Biochemist: The binder covers a surface made mostly of strands, with loops at its edge, on an orphan protein from Gammaproteobacteria. The target sequence may be just one domain.

Target: MLSNLAKRVFVLLLCGLAANAVAHRYFFSITDLALNERTQSIEVIHQITAHDIDNAIAQTKQIHFSVAHPDYEDIIRQYIEAHFQLSFKGKAVPLNWIGLEINKGNIFIYQEASFSNTLIGLKITNSLLTDHYEKQVNTVNFHDNTIKGSLTFKRSVTINDIEIHN

Starting minibinder, 66 residues: EVTLEAALKRLEALAKKAGDPDLTERVKLMMDPDSEQSSLRDFIELAKEVRRALRANGVDDDDDDD

Predicted starting complex, target first:
Amino acid sequence: MLSNLAKRVFVLLLCGLAANAVAHRYFFSITDLALNERTQSIEVIHQITAHDIDNAIAQTKQIHFSVAHPDYEDIIRQYIEAHFQLSFKGKAVPLNWIGLEINKGNIFIYQEASFSNTLIGLKITNSLLTDHYEKQVNTVNFHDNTIKGSLTFKRSVTINDIEIHN
Amino acid sequence: EVTLEAALKRLEALAKKAGDPDLTERVKLMMDPDSEQSSLRDFIELAKEVRRALRANGVDDDDDDD
């Protein structure tokens, strides 16, 4: 009989393999949302399959669209800003564009917002690619010095709040 | 991996690949949890410098065409 540690490691390895397989077969994004208390800012990093967002924009705008496009970053920026927003207690928390980076078929998008409150009560709107891909699943992993958790967004659920009850 | 920590580890590897010890040290300083310069804006500006150095030295940071 395997020890409890060996069982936990085995389950984690199986989950890792399944997650990789799902990423190859499904439309998926991951967002890291962190409160940086030193800078009093929310720091946001999106990881999106570059091919998925490039194709969605190309089809929606009826254009050739790839990293070679002269307005690539500006078009990506406009898309991200239209599909990912933050609010707190009914008031918009403006996200500022920092930049993007392409690495090994993923696009990494960097945004920040001035914010000096707790993440509890932050409302997140995330509709990245859900209008284009019915099976798109977007995960936001949030954390600060005291809390961490995860929110899932899809076509049927594009708005979620960070709450204590989880 | 999508965290800033993971991004910084990737950037350190690229700075070493570029053969630029000054950039490598600057990435290491940003990775220090006691550093006053751990912001996302600082990261992306340093990332642009590292990528520029890689291109200047003819080092490809990816097997795929960019």
């Amino acid at each position: 009989m395997l020890s409890n540690l060996a069982k936990r490691v085995f389950v984690l390895l199986l989950c890792g393999l399944a997650a990789n397989a799902v990423a190859h077969r499904y439309f998926f994004s991951i967002t890291d949302l962190a409160l940086n208390e030193r800078t009093q800012s929310i720091e946001v990093i999106h990881q999106i399959t570059a091919h998925d967002i490039d194709n969605a924009i190309a089809q929606t705008k009826q254009i050739h669209f790839s990293v070679a496009h002269p307005d690539y970053e500006d078009i990506i920026r406009q898309y991200i800003e239209a599909h990912f927003q933050l609010s707190f207690k009914g008031k918009a928390v403006p996200l500022n564009w920092i930049g993007l980076e392409i690495n090994k078929g993923n696009i990494f998008i960097y945004q920040e917002a001035s914010f000096s409150n707790t993440l509890i009560g932050l409302k997140i709107t995330n509709s990245l690619l859900t209008d284009h891909y019915e099976k798109q699943v977007n995960t936001v992993n949030f954390h600060d010095n005291t809390i961490k958790g995860s929110l899932t967004f899809k076509r049927s659920v594009t708005i979620n709040d960070i709450e204590i009850h989880n | 991996e999508v965290t800033l920590e993971a991004a910084l580890k990737r950037l350190e590897a690229l700075a070493k690949k570029a053969g630029d010890p000054d950039l490598t040290e600057r990435v290491k300083l940003m990775m220090d949890p006691d550093s006053e310069q751990s912001s996302l804006r600082d990261f992306i500006e340093l990332a642009k410098e590292v990528r520029r150095a890689l291109r200047a030295n003819g080092v490809d940071d990816d097997d795929d065409d960019d």

What does that surface offer?

Structural biologist: The target presents hydrophobic Ile45, Ile98, Phe108 and Tyr110 among charged Glu43, Glu101, Glu112 and Arg38. The binder meets it mainly through helix 3. Every structure and binding effect here is computed, so however believable, none is a measurement.

Biochemist: Taking the best design so far as the template, what does Q37E do? The binder's loop residue Gln37 grazes target Arg38.

Structural biologist: It is predicted to be damaging, and no reliable pose emerges. So slight a contact doesn't explain that.

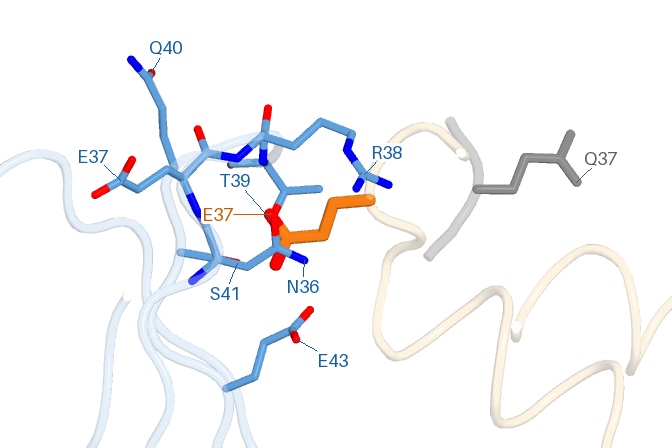
Q37E near target Arg38, with the old side chain gray, the new one orange and target residues blue. Throughout, dashed lines are the polar contacts of just the one model drawn; the discussion ignores those that don't recur across predictions.

Biochemist: And L4F, in helix 1, where leucine just brushes target Ile45?

Structural biologist: Predicted affinity is lower, and the binder's placement becomes uncertain. A rigid aromatic ring may be awkward to fit here.

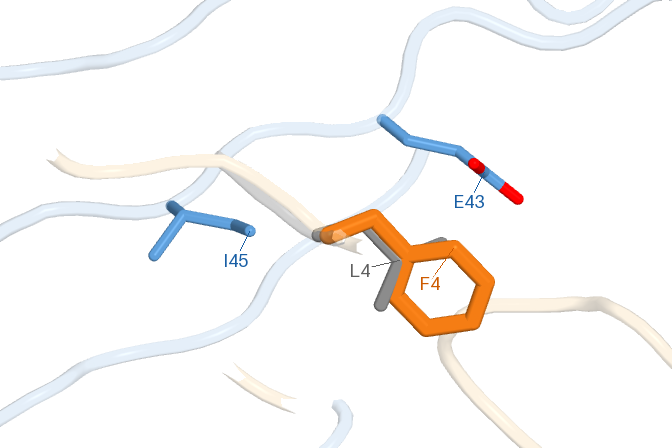
L4F with target Glu43 and Ile45.

Biochemist: L40V shortens a helix 3 residue that lies against target Glu43, Ile45, Ile98 and Tyr110, with a backbone hydrogen bond to Glu43.

Structural biologist: That is predicted to boost binding greatly and becomes the template. Valine keeps all those contacts. Binder Glu36 gains packing and a salt bridge with target Arg38, and binder Gln37 a backbone hydrogen bond to it, while binder Arg41 stops packing against target Glu112. Perhaps the smaller side chain lets the neighboring loop settle closer.

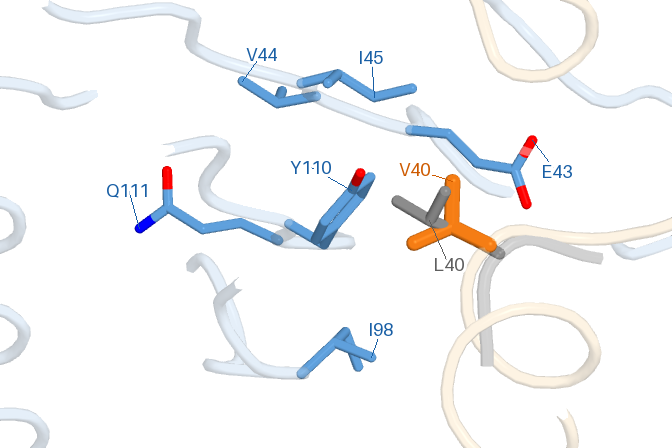
L40V among target Glu43, Ile45, Ile98 and Tyr110.

Biochemist: What about T3A? This loop threonine only skims target Asp32 and Ile45.

Structural biologist: It is computed to be strongly unfavorable, with no dependable pose. The contacts don't account for it, though threonine might cap the start of helix 1.

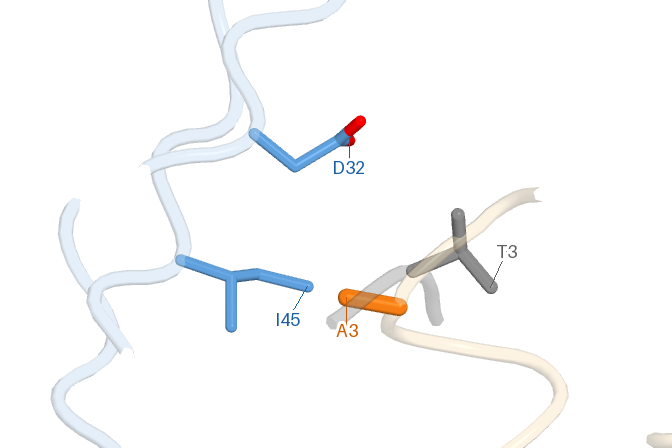
T3A with target Asp32 and Ile45.

Biochemist: Next come E36R, R41H and F43S together. In the binder, Glu36 pairs with target Arg38, Arg41 pairs with target Glu112, and Phe43 rests on target Glu101 and Tyr110.

Structural biologist: Predicted affinity is far lower, and no clear binding mode remains. Charge repulsion, a lost salt bridge and a missing ring could each contribute.

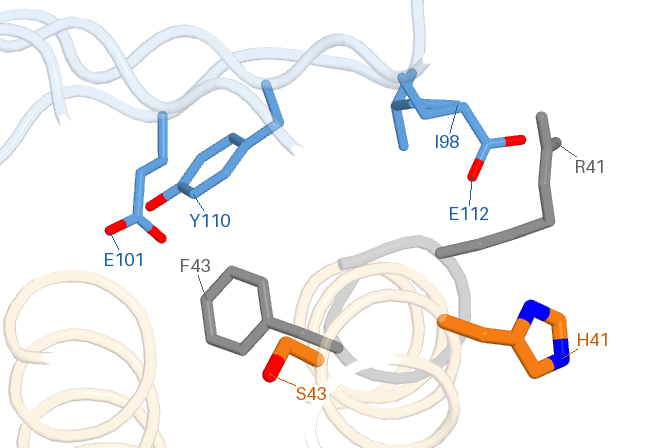
R41H and F43S with target Glu101, Tyr110 and Glu112.

Biochemist: And E36P alone, replacing the loop glutamate that forms a salt bridge with target Arg38?

Structural biologist: It is predicted to be tolerated, with no real gain, so the template stays. Proline makes no lasting target contact, and binder Asp64 loses a hydrogen bond to the backbone of target Gly105. The salt bridge seems dispensable, perhaps because it is exposed to water.

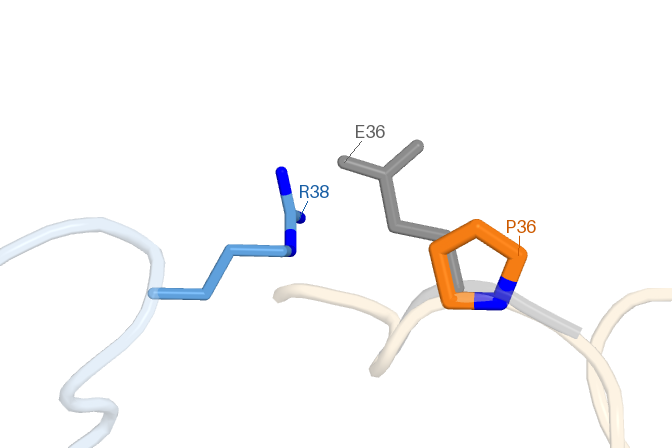
E36P beside target Arg38.

Biochemist: Now S38Q, V40K and D64Y. Binder Ser38 makes a backbone hydrogen bond to target Asn36, binder Val40 sits on the hydrophobic patch, and binder Asp64 hydrogen-bonds to the backbone of target Lys104 and Gly105.

Structural biologist: This design is predicted to be very damaging and has no trustworthy pose. Burying lysine against target Ile45 and Ile98 could be costly, but the other mutations may share the blame.

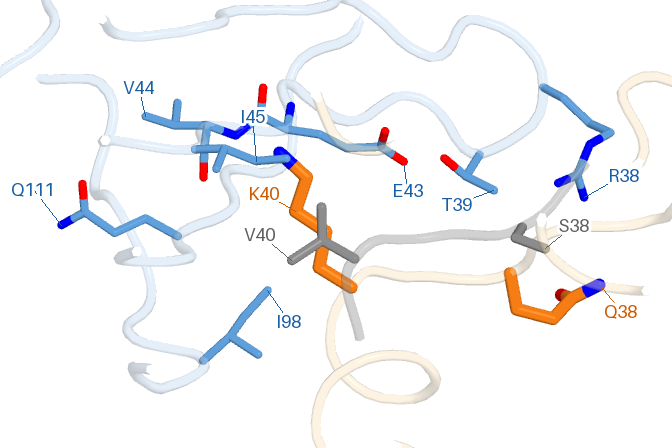
V40K and S38Q with target Arg38, Glu43, Ile45 and Ile98.

Biochemist: What of R51L? That helix 3 arginine has only glancing contact with target Glu101 and Ile102.

Structural biologist: It is predicted to diminish binding sharply, leaving the pose unresolved. A positive charge near target Glu101 may help even without a steady salt bridge.

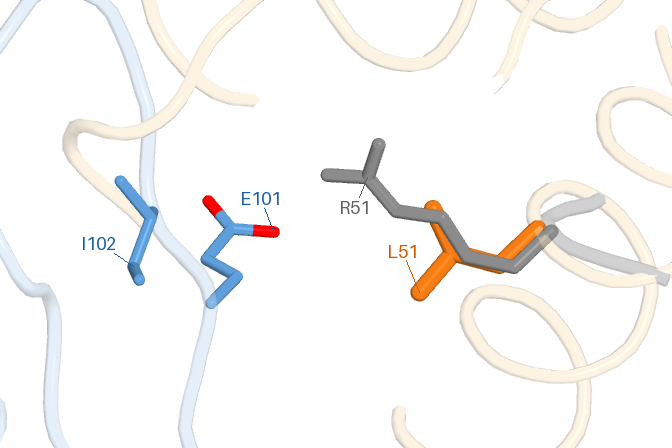
R51L near target Glu101 and Ile102.

Biochemist: And R51E, reversing the charge of that same arginine?

Structural biologist: It is computed to be unfavorable. Glutamate has no persistent target contact, and binder Phe43 comes off target Glu101. Binder Glu36 trades its packing and salt bridge with target Arg38 for a backbone hydrogen bond. Both replacements remove a positive charge, though that can't explain why leucine fares worse.

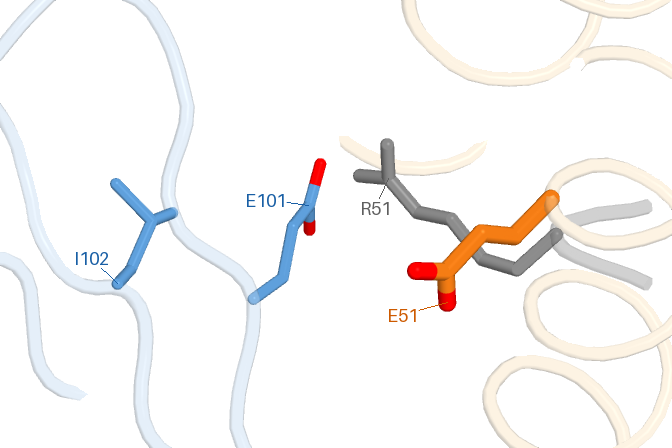
R51E near target Glu101 and Ile102.

Biochemist: D62Q changes an aspartate in the binder's acidic tail that has no regular partner on the target.

Structural biologist: Predicted affinity is essentially unchanged, and the template stands. Glutamine grazes target Ile102, while binder Asp64 loses its bond to target Gly105. This position probably contributes little.

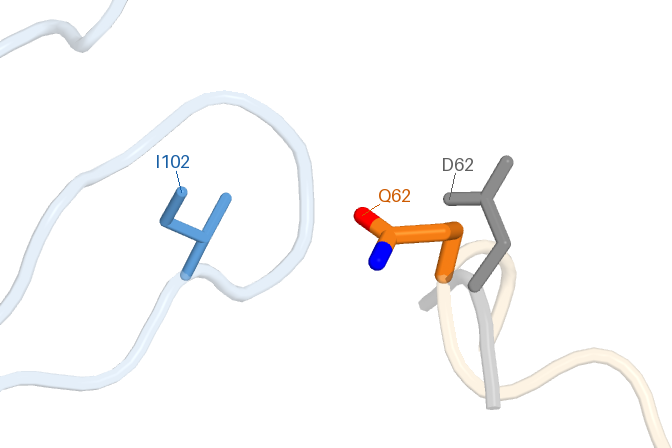
D62Q with target Ile102.

Biochemist: Suppose D62Q comes with D34A and I44M. Neither aspartate holds on to the target, while Ile44, in binder helix 3, lies on target Ile98, Gly99 and Tyr110.

Structural biologist: The combination is predicted to be advantageous, and all three enter the template. Methionine keeps isoleucine's partners, and binder Ala34 and Gln62 make no stable contacts. Binder Arg41 gains packing on target Ile98, and the bond to target Gly105 goes again. Flexible methionine might fit the strand better, but its effect can't be separated from the removal of two negative charges.

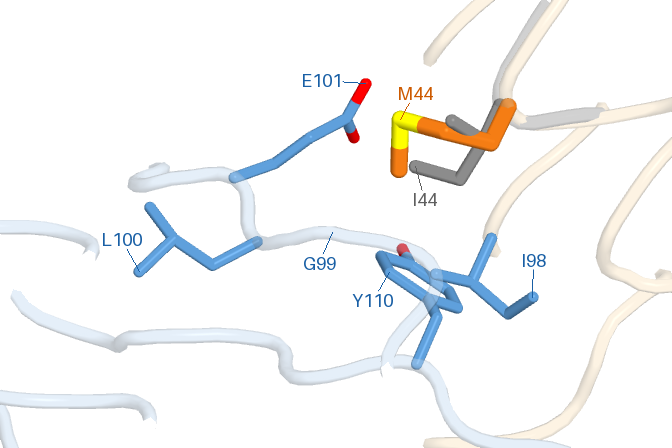
I44M against target Ile98, Gly99 and Tyr110.

Biochemist: How about Q37E, V40K and R41H? Binder Gln37 has its backbone bond to target Arg38, binder Val40 covers the hydrophobic patch, and binder Arg41 touches target Ile98 and pairs with Glu112.

Structural biologist: They are computed to be highly unfavorable, with no convincing pose. Lysine may again suit the patch poorly, and histidine is short and mostly neutral for a salt bridge, but neither is isolated.

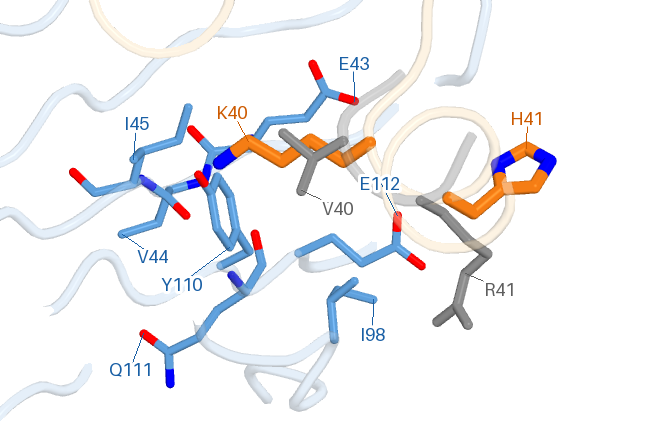
V40K and R41H with target Ile45, Ile98, Tyr110 and Glu112.

Biochemist: F43T, by itself, replaces the helix 3 ring that rests on target Glu101 and Tyr110.

Structural biologist: Predicted affinity is much lower. Threonine makes no sustained target contact. Binder Leu4 gains packing on target Ile45 and the loop gains backbone bonds to target Arg38, but binder Glu36 and Arg41 lose packing. A small polar side chain probably can't cover the tyrosine as a ring does.

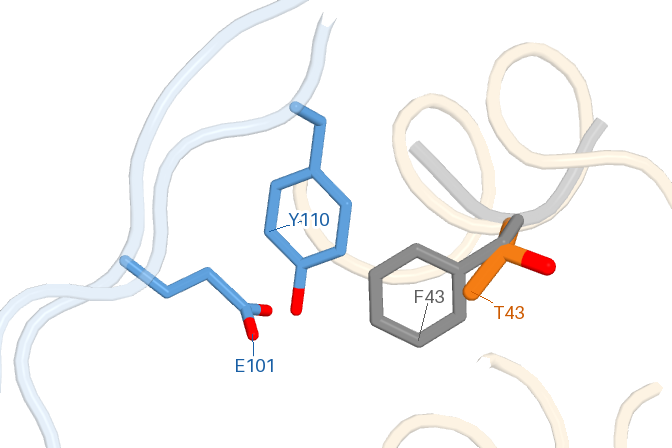
F43T with target Glu101 and Tyr110.

Biochemist: And A7W, where a helix 1 alanine nestles against target Tyr110?

Structural biologist: It is predicted to be severely damaging, and the binder finds no definite position. Alanine already reaches the tyrosine, so there is probably no room for tryptophan.

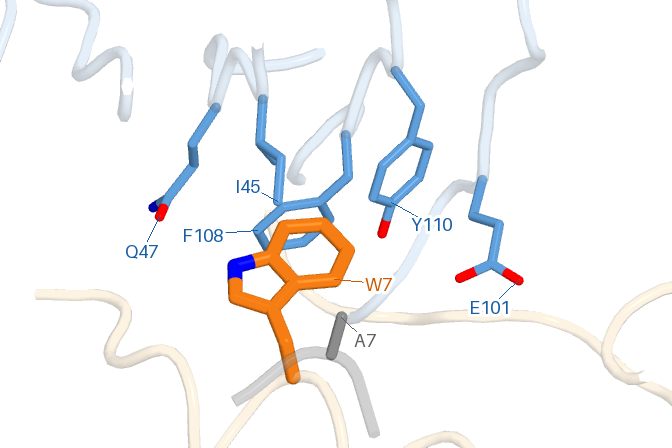
A7W with target Phe108 and Tyr110.

Biochemist: Take L4E, A7P and R51F together. Binder Leu4 brushes target Ile45, binder Ala7 meets target Tyr110, and binder Arg51 skims target Glu101 and Ile102.

Structural biologist: They are predicted to diminish binding greatly, with no credible pose. Proline may disrupt helix 1, and the positive charge at 51 is gone again, but the causes can't be untangled.

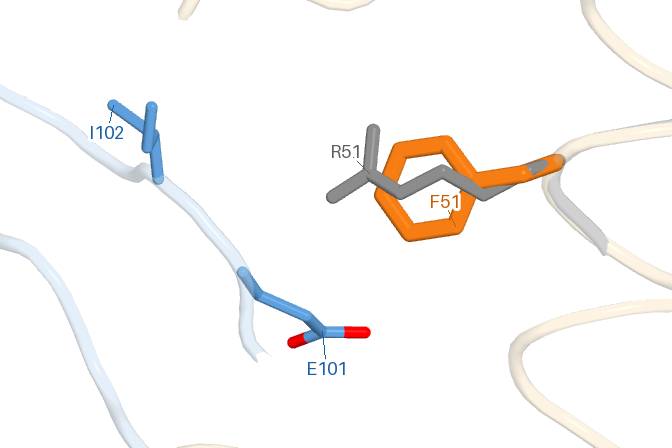
R51F near target Glu101 and Ile102.

Biochemist: What about R10F, E36H and R41K? Arg10, in binder helix 1, leans on target Phe108. Binder Glu36 and Arg41 form the salt bridges to target Arg38 and Glu112.

Structural biologist: Predicted affinity is far lower, and the pose is uncertain. Since position 36 accepts proline, I suspect the loss of one or both arginines, although histidine could behave differently.

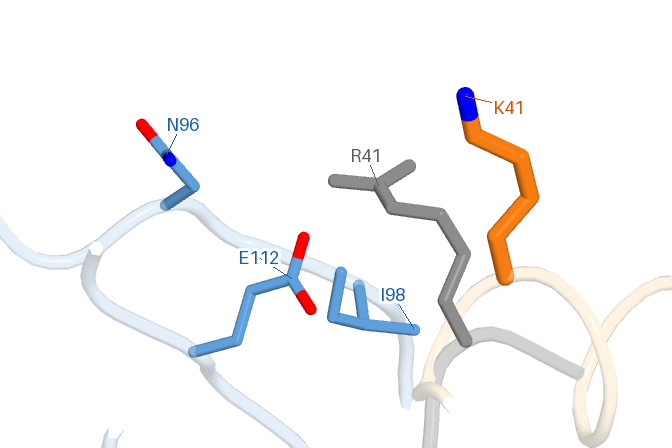
R41K with target Ile98 and Glu112.

Biochemist: A47Y puts a large ring on helix 3, where alanine scarcely reaches target Glu101.

Structural biologist: It is computed to be favorable and joins the template. Tyrosine lies against target Glu101. Binder Arg10 gains a salt bridge to that glutamate, packing on target Asn103 and a hydrogen bond to target Tyr110. Binder Val2 loses contact with target Ile45, and binder Val40 and Arg41 with target Ile98. The ring likely fills spare room and shifts the binder toward these polar partners.

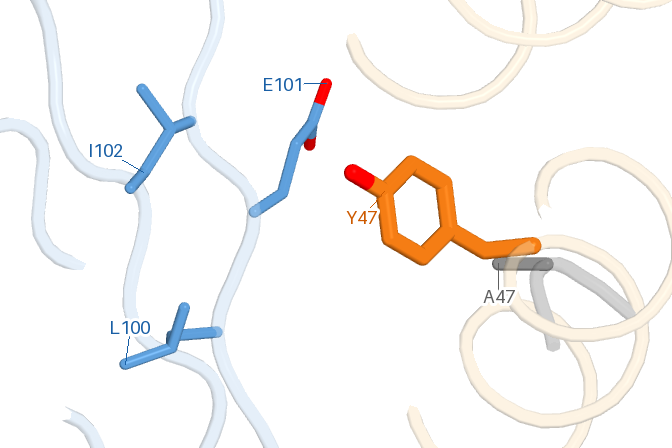
A47Y with target Leu100, Glu101 and Ile102.

Biochemist: And M44S? The binder's methionine now spans target Ile98, Gly99, Leu100 and Tyr110.

Structural biologist: That is predicted to be damaging. Serine hydrogen-bonds to the backbone of target Ile98, and binder Val2 regains target Ile45, but this apparently can't repay the lost hydrophobic packing.

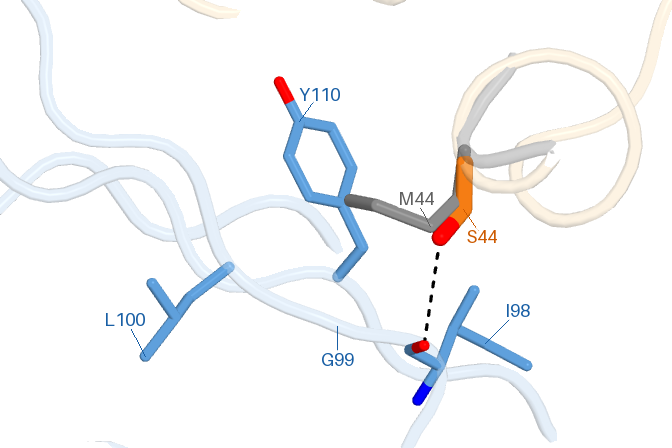
M44S with target Ile98, Gly99, Leu100 and Tyr110.

Biochemist: What does Q37E do in this template, where binder Gln37 has a backbone hydrogen bond to target Arg38?

Structural biologist: Here it is predicted to be tolerated, without improving on the template. Glutamate keeps the bond, and binder Val2 touches target Ile45 again. The same mutation lowers predicted affinity in the starting design, so perhaps a loop anchored through its backbone cares less about this side chain.

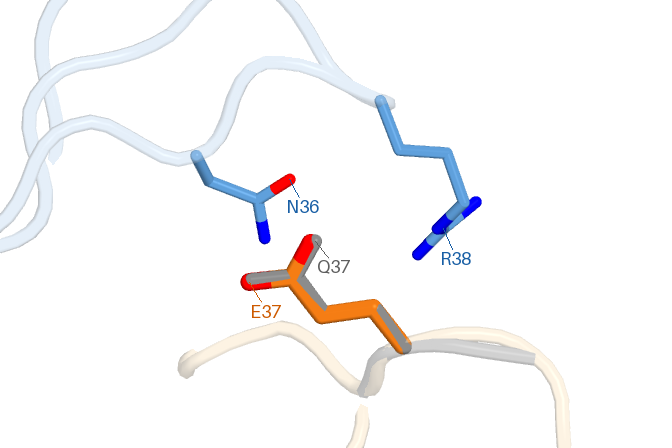
Q37E with target Asn36 and Arg38.

Biochemist: Which design is best overall?

Structural biologist: The one carrying D34A, L40V, I44M, A47Y and D62Q. Its predicted affinity is far higher than the starting design's, and its interface is modelled with confidence.

Its sequence: EVTLEAALKRLEALAKKAGDPDLTERVKLMMDPASEQSSVRDFMELYKEVRRALRANGVDDQDDDD

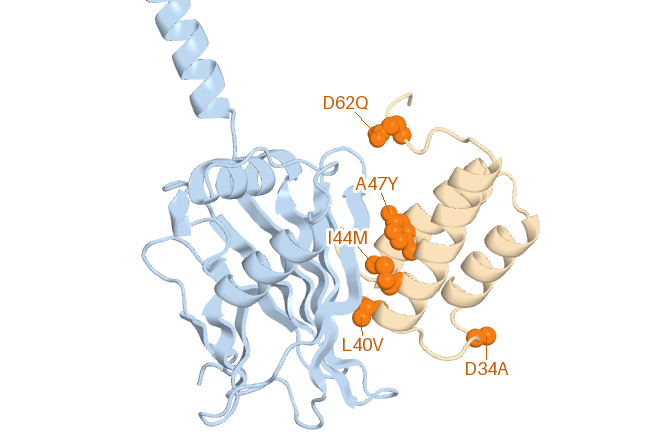
The final complex, with the target pale blue, the binder pale orange and side chains that differ from the start as orange spheres.

Biochemist: So what does this target want from a binder?

Structural biologist: The predictions favor a hydrophobic helix face over target Ile45, Ile98 and Tyr110. On the binder, that means compact valine at 40, an aromatic ring at 43, a sizeable nonpolar residue at 44 and tyrosine at 47 against target Glu101. Position 7 is best kept small.

Around that core, they favor binder arginines at 10 and 41, paired with target Glu101 and Glu112, though neither is changed alone. Binder Arg51 and Thr3 are worth keeping despite their faint contacts. The loop before helix 3 holds target Asn36 and Arg38 partly through backbone bonds, and binder positions 36 and 62 allow some freedom.

Avoid small polar residues at binder positions 43 and 44, large rings at 4 and 7, and probably a charge at 40.